# Nanobody substitutions against a bacterial hemerythrin HHE cation binding region

Target, the hemerythrin HHE cation binding region: MKRCPALRNLSNEHHQGLVLAKRAKRAAGTEDAQRVWQEIRDRFAAELEPHFRAEENGLLPALERIGKAGLVQQTLDEHTELRRLVGENSAPAMTGFAELLERHIRFEERELFETAQQELSPAELDKLAH

Starting nanobody, numbered sequentially along the chain: QVQLQESGGGLVQAGGSLRLSCAASGTTVSSNNMGWYRQAPGKQREWVAGITFFGRIRYADFVKGRFTISRDNAKNTVFLQMNSLKPEDTAVYYCNRNAYVDGGDPDPWGKGTQVTVSS

Predicted complex (target, then binder):
Amino acid sequence: MKRCPALRNLSNEHHQGLVLAKRAKRAAGTEDAQRVWQEIRDRFAAELEPHFRAEENGLLPALERIGKAGLVQQTLDEHTELRRLVGENSAPAMTGFAELLERHIRFEERELFETAQQELSPAELDKLAH
Amino acid sequence: QVQLQESGGGLVQAGGSLRLSCAASGTTVSSNNMGWYRQAPGKQREWVAGITFFGRIRYADFVKGRFTISRDNAKNTVFLQMNSLKPEDTAVYYCNRNAYVDGGDPDPWGKGTQVTVSS
């Protein structure tokens, strides 16, 4: 299904998030791990944190209003865990972050954004434009 | 091939306890979001409890305080400990992947395990 205009910017940002997850996976266990992890933590602050806040302030309240509390709660739980992991300077945190970030983005594309696109009114979708 | 096998159901008097098991093969429970659903005769299947692959747990409102979801990664098994059972808990119970919350997109359902609570 084609991503609607209201979600397109968020969905484009997911591509960058997948690139970060792939970089974290590749660097884990190598001599570059700490340098790459610090770069990822900086890019999380610059790019993913604003992305999470846009979802939390617009999309998630809209989905809650139409009875999608389960999907909203999963999104928030995963955002909380990603924020926790990125705050830890450790190899387990880097590995856990890479795994969760990829799964989180796929959950958002396949379930959260699909549900939003299909079930929010056009007026509510227009309000979510980024 | 991924298979999930529910077991541990049975007949129990109200106030009693049962422990359901969900044994996985072809995948690992530690790498999946897992959860339990139930379906009573003539009713829609309803979500009961879920656990993320990273260990976060949620329950449906009707369950709070009586059931506990857990997993044992070494046994590749998810459990549902059900205490203080009531006749309205009578249902077939199913486990599934991608079932951390109500409204997810779980895989096709297995046979489940019957729980019958007599008054």

All structures here were computed, and every effect on binding is a prediction rather than a measurement.

## Phe53 to Asn

The model suggested that Phe53 to Asn left affinity far lower than in the starting design. In the binder's CDR2, Phe53 had rested against the target's Leu100 and Arg103, and the variant could not be placed reliably. A small, polar amide is probably a poor substitute for a ring that can cover both a leucine and the long stem of an arginine.

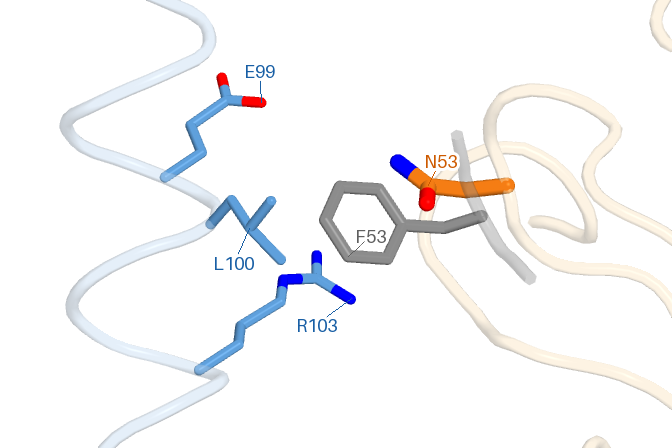
Phe53 to Asn, overlaid on the earlier pose near target Glu99, Leu100 and Arg103, with the old side chain gray, the new one orange and target residues blue. In every panel, a dashed line is a polar contact in that particular model; the description keeps to bonds found in a majority of the models.

## Phe54 to Met and Gly103 to Phe

The binder bearing Phe54 to Met and Gly103 to Phe was predicted to stick far worse than the running best. Its Phe54 had lain against the target's Glu78, Glu81 and Leu100, while Gly103, in CDR3, had only grazed the target's Leu71. No dependable complex emerged. Losing one ring or making room for another could have been responsible.

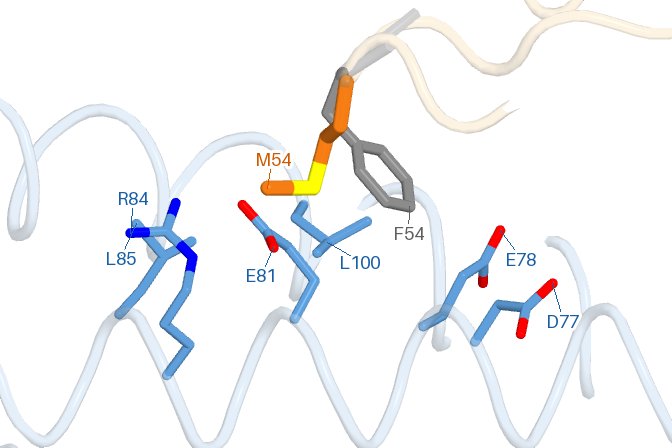
Phe54 to Met, overlaid on the earlier pose near target Asp77, Glu78, Glu81, Arg84, Leu85 and Leu100.

## Phe54 to Tyr

The predicted outcome of Phe54 to Tyr was a gain in binding. Tyrosine met the same target residues as phenylalanine: Glu78, Glu81 and Leu100. It preserved the ring and added a hydroxyl, which may suit a partly polar site, although no new hydrogen bond appeared to explain the gain. This variant became the running best.

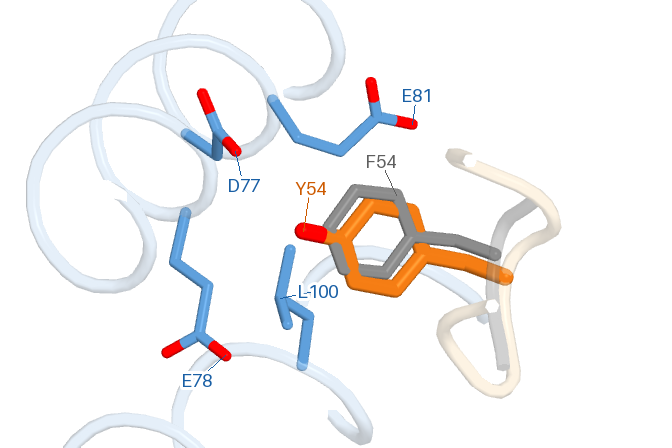
Phe54 to Tyr, with target Asp77, Glu78, Glu81 and Leu100.

## Arg56 to Tyr and Asp105 to Asn

For the variant with Arg56 to Tyr and Asp105 to Asn, the computed affinity improved. In CDR2, Arg56 had formed a salt bridge with the target's Asp77. Tyrosine gave that up but stayed against Asp77 and reached the target's Glu81, adding a hydrogen bond there. In CDR3, Asp105 had only brushed the target's Glu111, whereas Asn105 settled against it, plausibly because like charges no longer repelled. Either substitution could have supplied the gain, and both were carried forward.

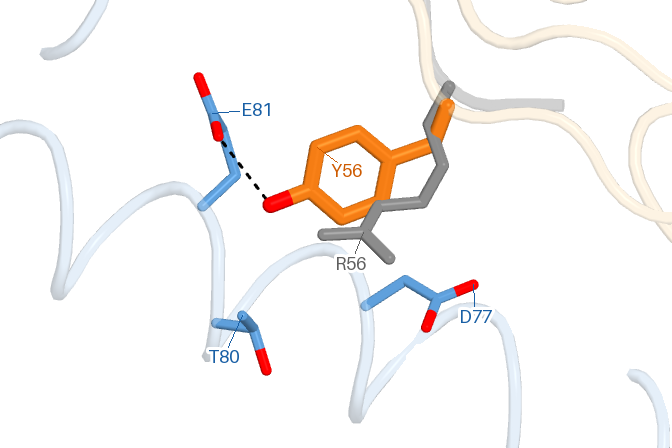
Arg56 to Tyr, with target Asp77, Thr80 and Glu81.

## Tyr54 to Ser

With Tyr54 to Ser, binding was expected to decrease sharply relative to the running best. The binder's tyrosine had spanned the target's Glu78, Glu81 and Leu100, and with serine the pose became uncertain. Serine retains a hydroxyl but has little reach, suggesting that the bulk of the ring mattered.

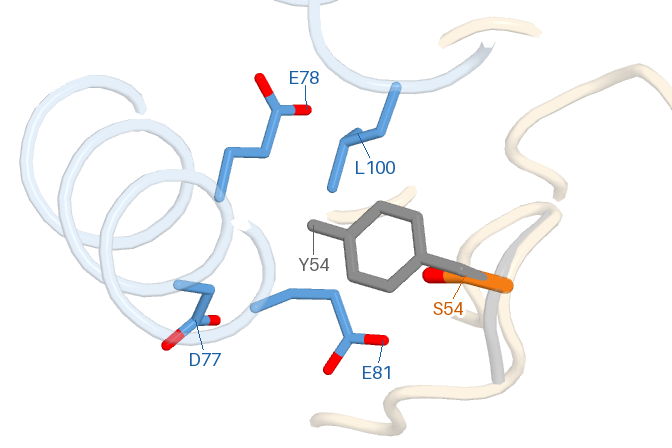
Tyr54 to Ser, overlaid on the earlier pose near target Asp77, Glu78, Glu81 and Leu100.

## Asn32 to Asp

When Asn32 to Asp was modelled, binding held about level. Both versions of this CDR1 residue made only glancing contact with the target's Arg103. A negative charge near an arginine might seem attractive, but no salt bridge formed. The running best kept Asn32.

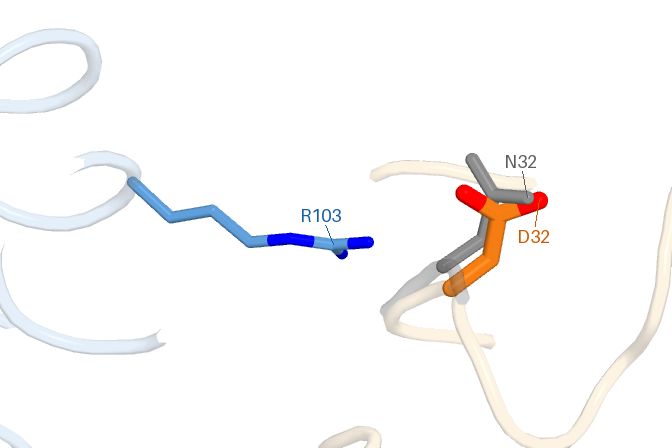
Asn32 to Asp, with target Arg103.

## Ser31 to Asp and Phe53 to Tyr

The model suggested that Ser31 to Asp with Phe53 to Tyr left affinity much lower than before. The binder's Ser31 had made a backbone hydrogen bond to the target's Arg103, and Phe53 had covered that arginine and Leu100. The variant had no trustworthy pose. Both substitutions added polarity around one patch, but their effects could not be separated, so tyrosine at 53 was not ruled out by itself.

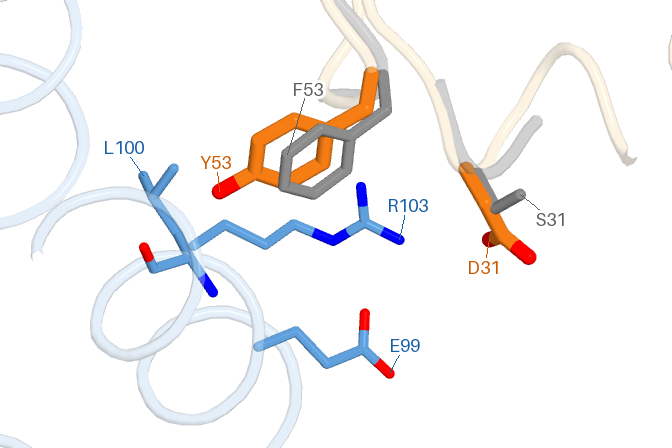
Phe53 to Tyr and Ser31 to Asp, overlaid on the earlier pose near target Glu99, Leu100 and Arg103.

## Asn33 to His

The binder bearing Asn33 to His was predicted to hold the target far less well than the running best. In CDR1, Asn33 had lightly touched the target's Gln74 and Glu78, and histidine formed a hydrogen bond to Glu78. The contacts did not explain the loss, a reminder that an extra hydrogen bond need not improve a design.

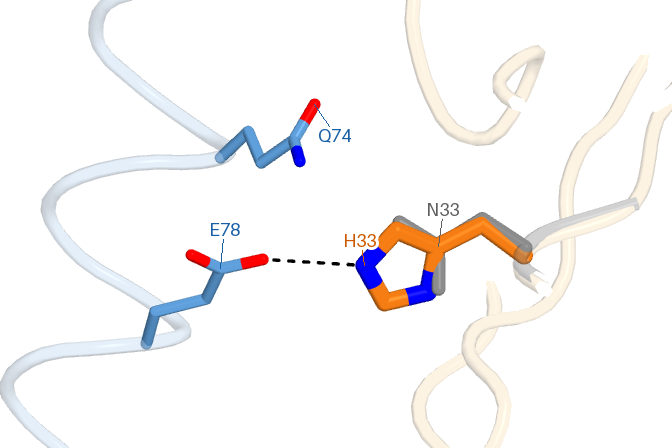
Asn33 to His, with target Gln74 and Glu78.

## Asn98 to His and Tyr100 to Gln

The computed outcome of Asn98 to His with Tyr100 to Gln was a large loss of binding. In CDR3, Asn98 had hydrogen-bonded to the target's Glu111, while Tyr100 had lain along the target's Gln74 and Asp77 and hydrogen-bonded to the latter. No reliable arrangement was found for the variant. Both replacements can form hydrogen bonds, but their different shapes may have misplaced them, and neither could be singled out.

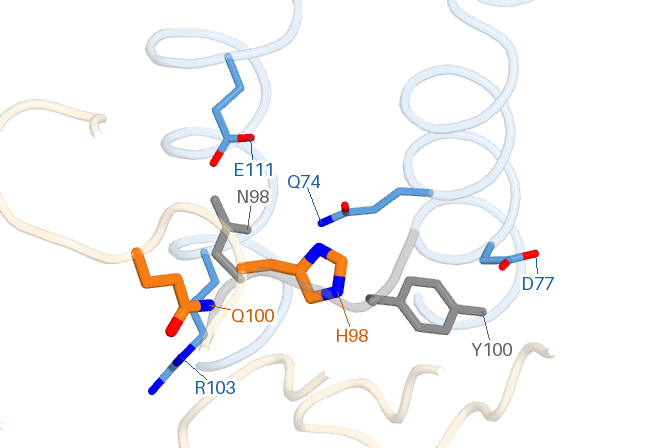
Tyr100 to Gln and Asn98 to His, overlaid on the earlier pose near target Gln74, Asp77, Arg103 and Glu111.

## Tyr56 to Glu

For the Tyr56 to Glu variant, predicted affinity declined steeply. The binder's Tyr56 had contacted the target's Asp77 and Glu81, with a hydrogen bond to Glu81, and the variant's placement was doubtful. Glutamate would put a negative charge beside two others. Repulsion is a likely explanation, since both positive arginine and neutral tyrosine had been accommodated here.

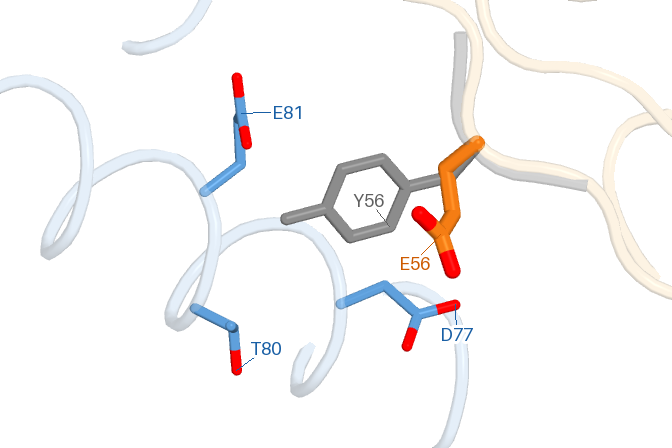
Tyr56 to Glu, overlaid on the earlier pose near target Asp77, Thr80 and Glu81.

## Tyr54 to Arg

With Tyr54 to Arg, binding was expected to fall far below that of the running best. The ring's contacts with the target's Glu78, Glu81 and Leu100 gave way to an unresolved pose. Although arginine complements glutamate in charge, this site also includes a leucine and seemed to prefer a flat, largely nonpolar surface.

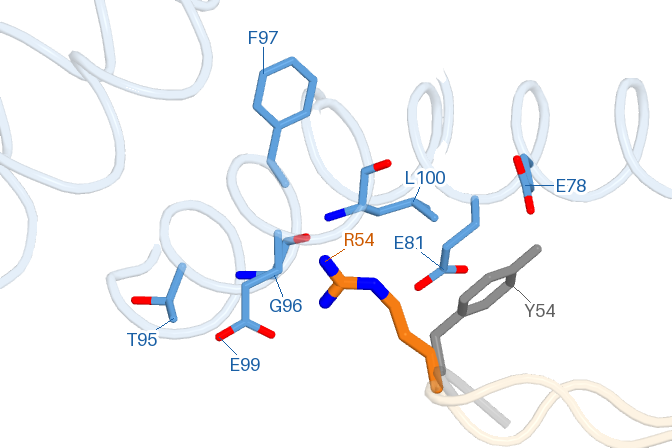
Tyr54 to Arg, overlaid on the earlier pose near target Glu78, Glu81, Thr95, Gly96, Phe97, Glu99 and Leu100.

## Tyr54 to Met and Asn98 to Tyr

When Tyr54 to Met and Asn98 to Tyr were modelled together, binding worsened. Methionine kept the ring's three target partners and added Asp77, but Tyr98 lost the hydrogen bond to the target's Glu111 and only skimmed Gln74.

The pose also shifted. The binder's Ala99 met the target's Glu111, and its Tyr100 abandoned Asp77, hydrogen bond included, while picking up the target's Gly70 and Leu71. The binder's Val101 lost contact with Gly70. The new contacts apparently did not repay the lost ones, though neither substitution alone could be blamed.

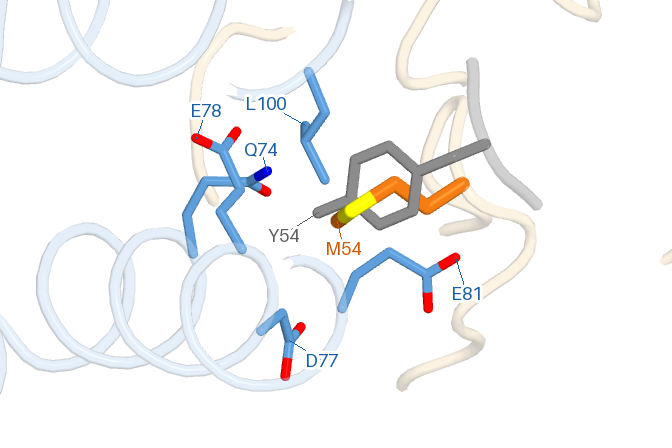
Tyr54 to Met, with target Gln74, Asp77, Glu78, Glu81 and Leu100.

## Tyr100 to Trp

The model suggested that Tyr100 to Trp left affinity far lower than before. The binder's tyrosine had fitted against the target's Gln74 and Asp77, and tryptophan yielded no convincing complex. Its larger ring lacks the hydroxyl that could bond to Asp77, so aromatic character alone was apparently insufficient.

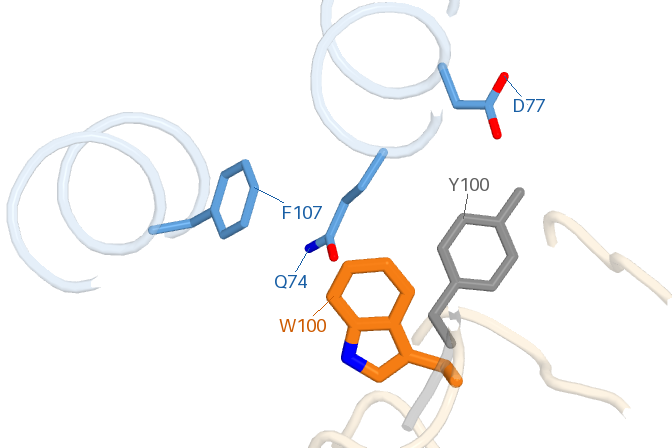
Tyr100 to Trp, overlaid on the earlier pose near target Gln74, Asp77 and Phe107.

## Val101 to Met

The binder bearing Val101 to Met was predicted to stick much worse than the running best. In CDR3, Val101 had sat against the target's Gly70 and Gln74, and the variant could not be positioned with confidence. Glycine lets a partner approach a helix closely, so a long, flexible methionine may have been hard to accommodate.

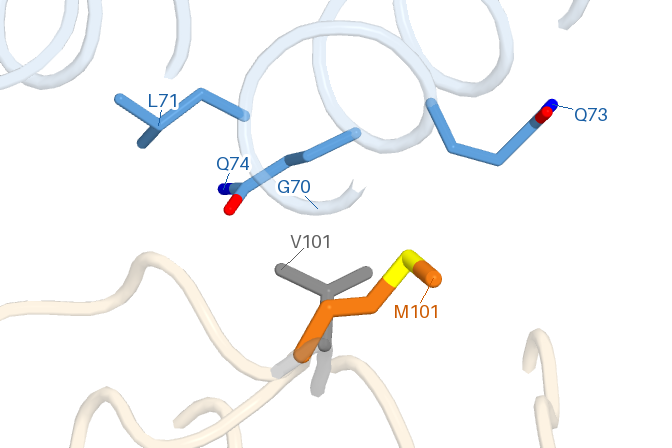
Val101 to Met, with target Gly70, Leu71, Gln73 and Gln74.

## Val101 to Pro

The predicted outcome of Val101 to Pro was a gain in binding. Proline kept the contact with the target's Gly70 but not Gln74. Elsewhere, the binder's Tyr56 reached the target's Thr80, Tyr100 reached Gln73, and Asp102 reached Lys68, while the hydrogen bond from the binder's Asn98 to Glu111 disappeared. Proline is compact and restricts the backbone, so it may have held CDR3 in a better-fitting shape. This variant became the running best.

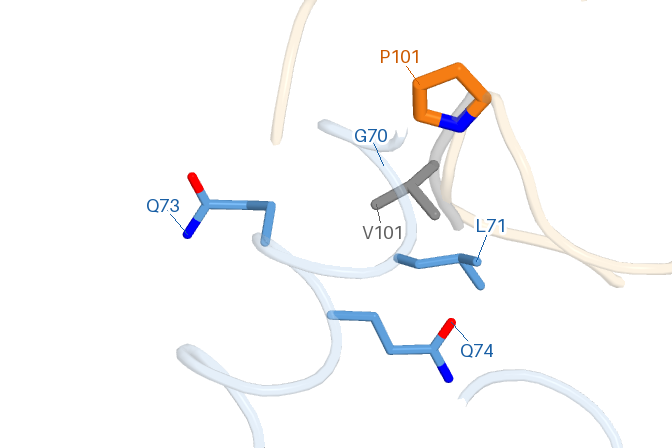
Val101 to Pro, with target Gly70, Leu71, Gln73 and Gln74.

## Phe53 to His

For the Phe53 to His variant, computed affinity dropped sharply. The binder's Phe53 had by then covered the target's Glu99, Leu100 and Arg103, and histidine left the pose in doubt. Its ring is smaller and more polar, which, together with the asparagine result, suggested a need for hydrophobic surface here.

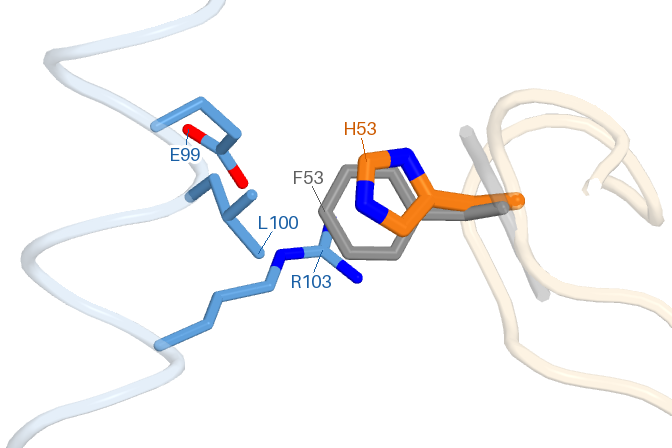
Phe53 to His, overlaid on the earlier pose near target Glu99, Leu100 and Arg103.

## Asn33 to Arg

With Asn33 to Arg, binding was expected to decrease greatly relative to the running best. The binder's Asn33 had made only slight contact with the target's Gln74, yet arginine produced no credible pose. Both replacements tried here were larger than asparagine, hinting at limited room.

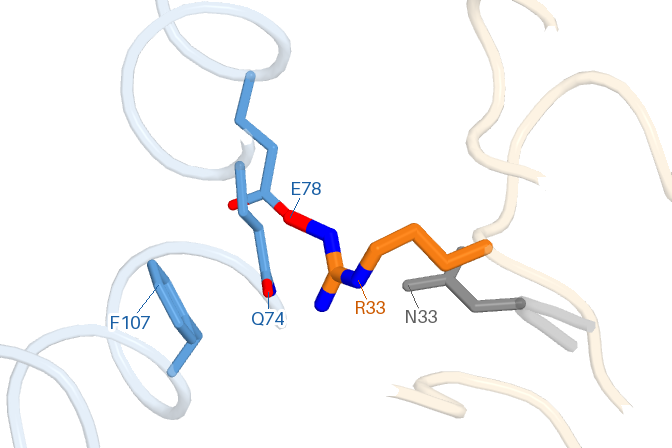
Asn33 to Arg, with target Gln74, Glu78 and Phe107.

## The final design

The best design overall carried Phe54 to Tyr, Arg56 to Tyr, Val101 to Pro and Asp105 to Asn. It was predicted to bind far better than the starting nanobody, with a confidently modelled interface.

Final sequence: QVQLQESGGGLVQAGGSLRLSCAASGTTVSSNNMGWYRQAPGKQREWVAGITFYGYIRYADFVKGRFTISRDNAKNTVFLQMNSLKPEDTAVYYCNRNAYPDGGNPDPWGKGTQVTVSS

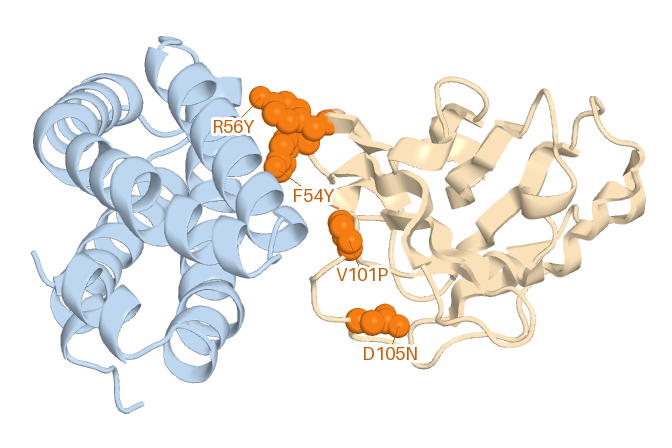
The whole final complex, with the target pale blue, the binder pale orange and side chains differing from the start as orange spheres.

## What this target wants from a binder

The predictions favored aromatic side chains against a largely helical surface. In CDR2, that meant Phe53 over the target's Glu99, Leu100 and Arg103, Tyr54 against Glu78, Glu81 and Leu100, and Tyr56 hydrogen-bonded to Glu81. The target's Asp77 received both a salt bridge from the binder's Arg58 and a hydrogen bond from its Tyr100.

In CDR3, they favored compact Pro101 against the target's Gly70. Beside it, the binder's Asp102 hydrogen-bonded to the target backbone at Ala69, Gly70 and Leu71, while backbone bonds linked the binder's Ser31 to Arg103 and its Gly104 to Glu111. Arg58, Asp102 and Gly104 were never varied, and Tyr56 and Asn105 were only introduced together.

The predictions disfavored smaller polar residues at binder position 53, serine or arginine at 54, negative charge at 56, and larger side chains at 33, 100 and 101. Overall, they favored well-fitting rings and a compact CDR3 over charges added simply to match the target.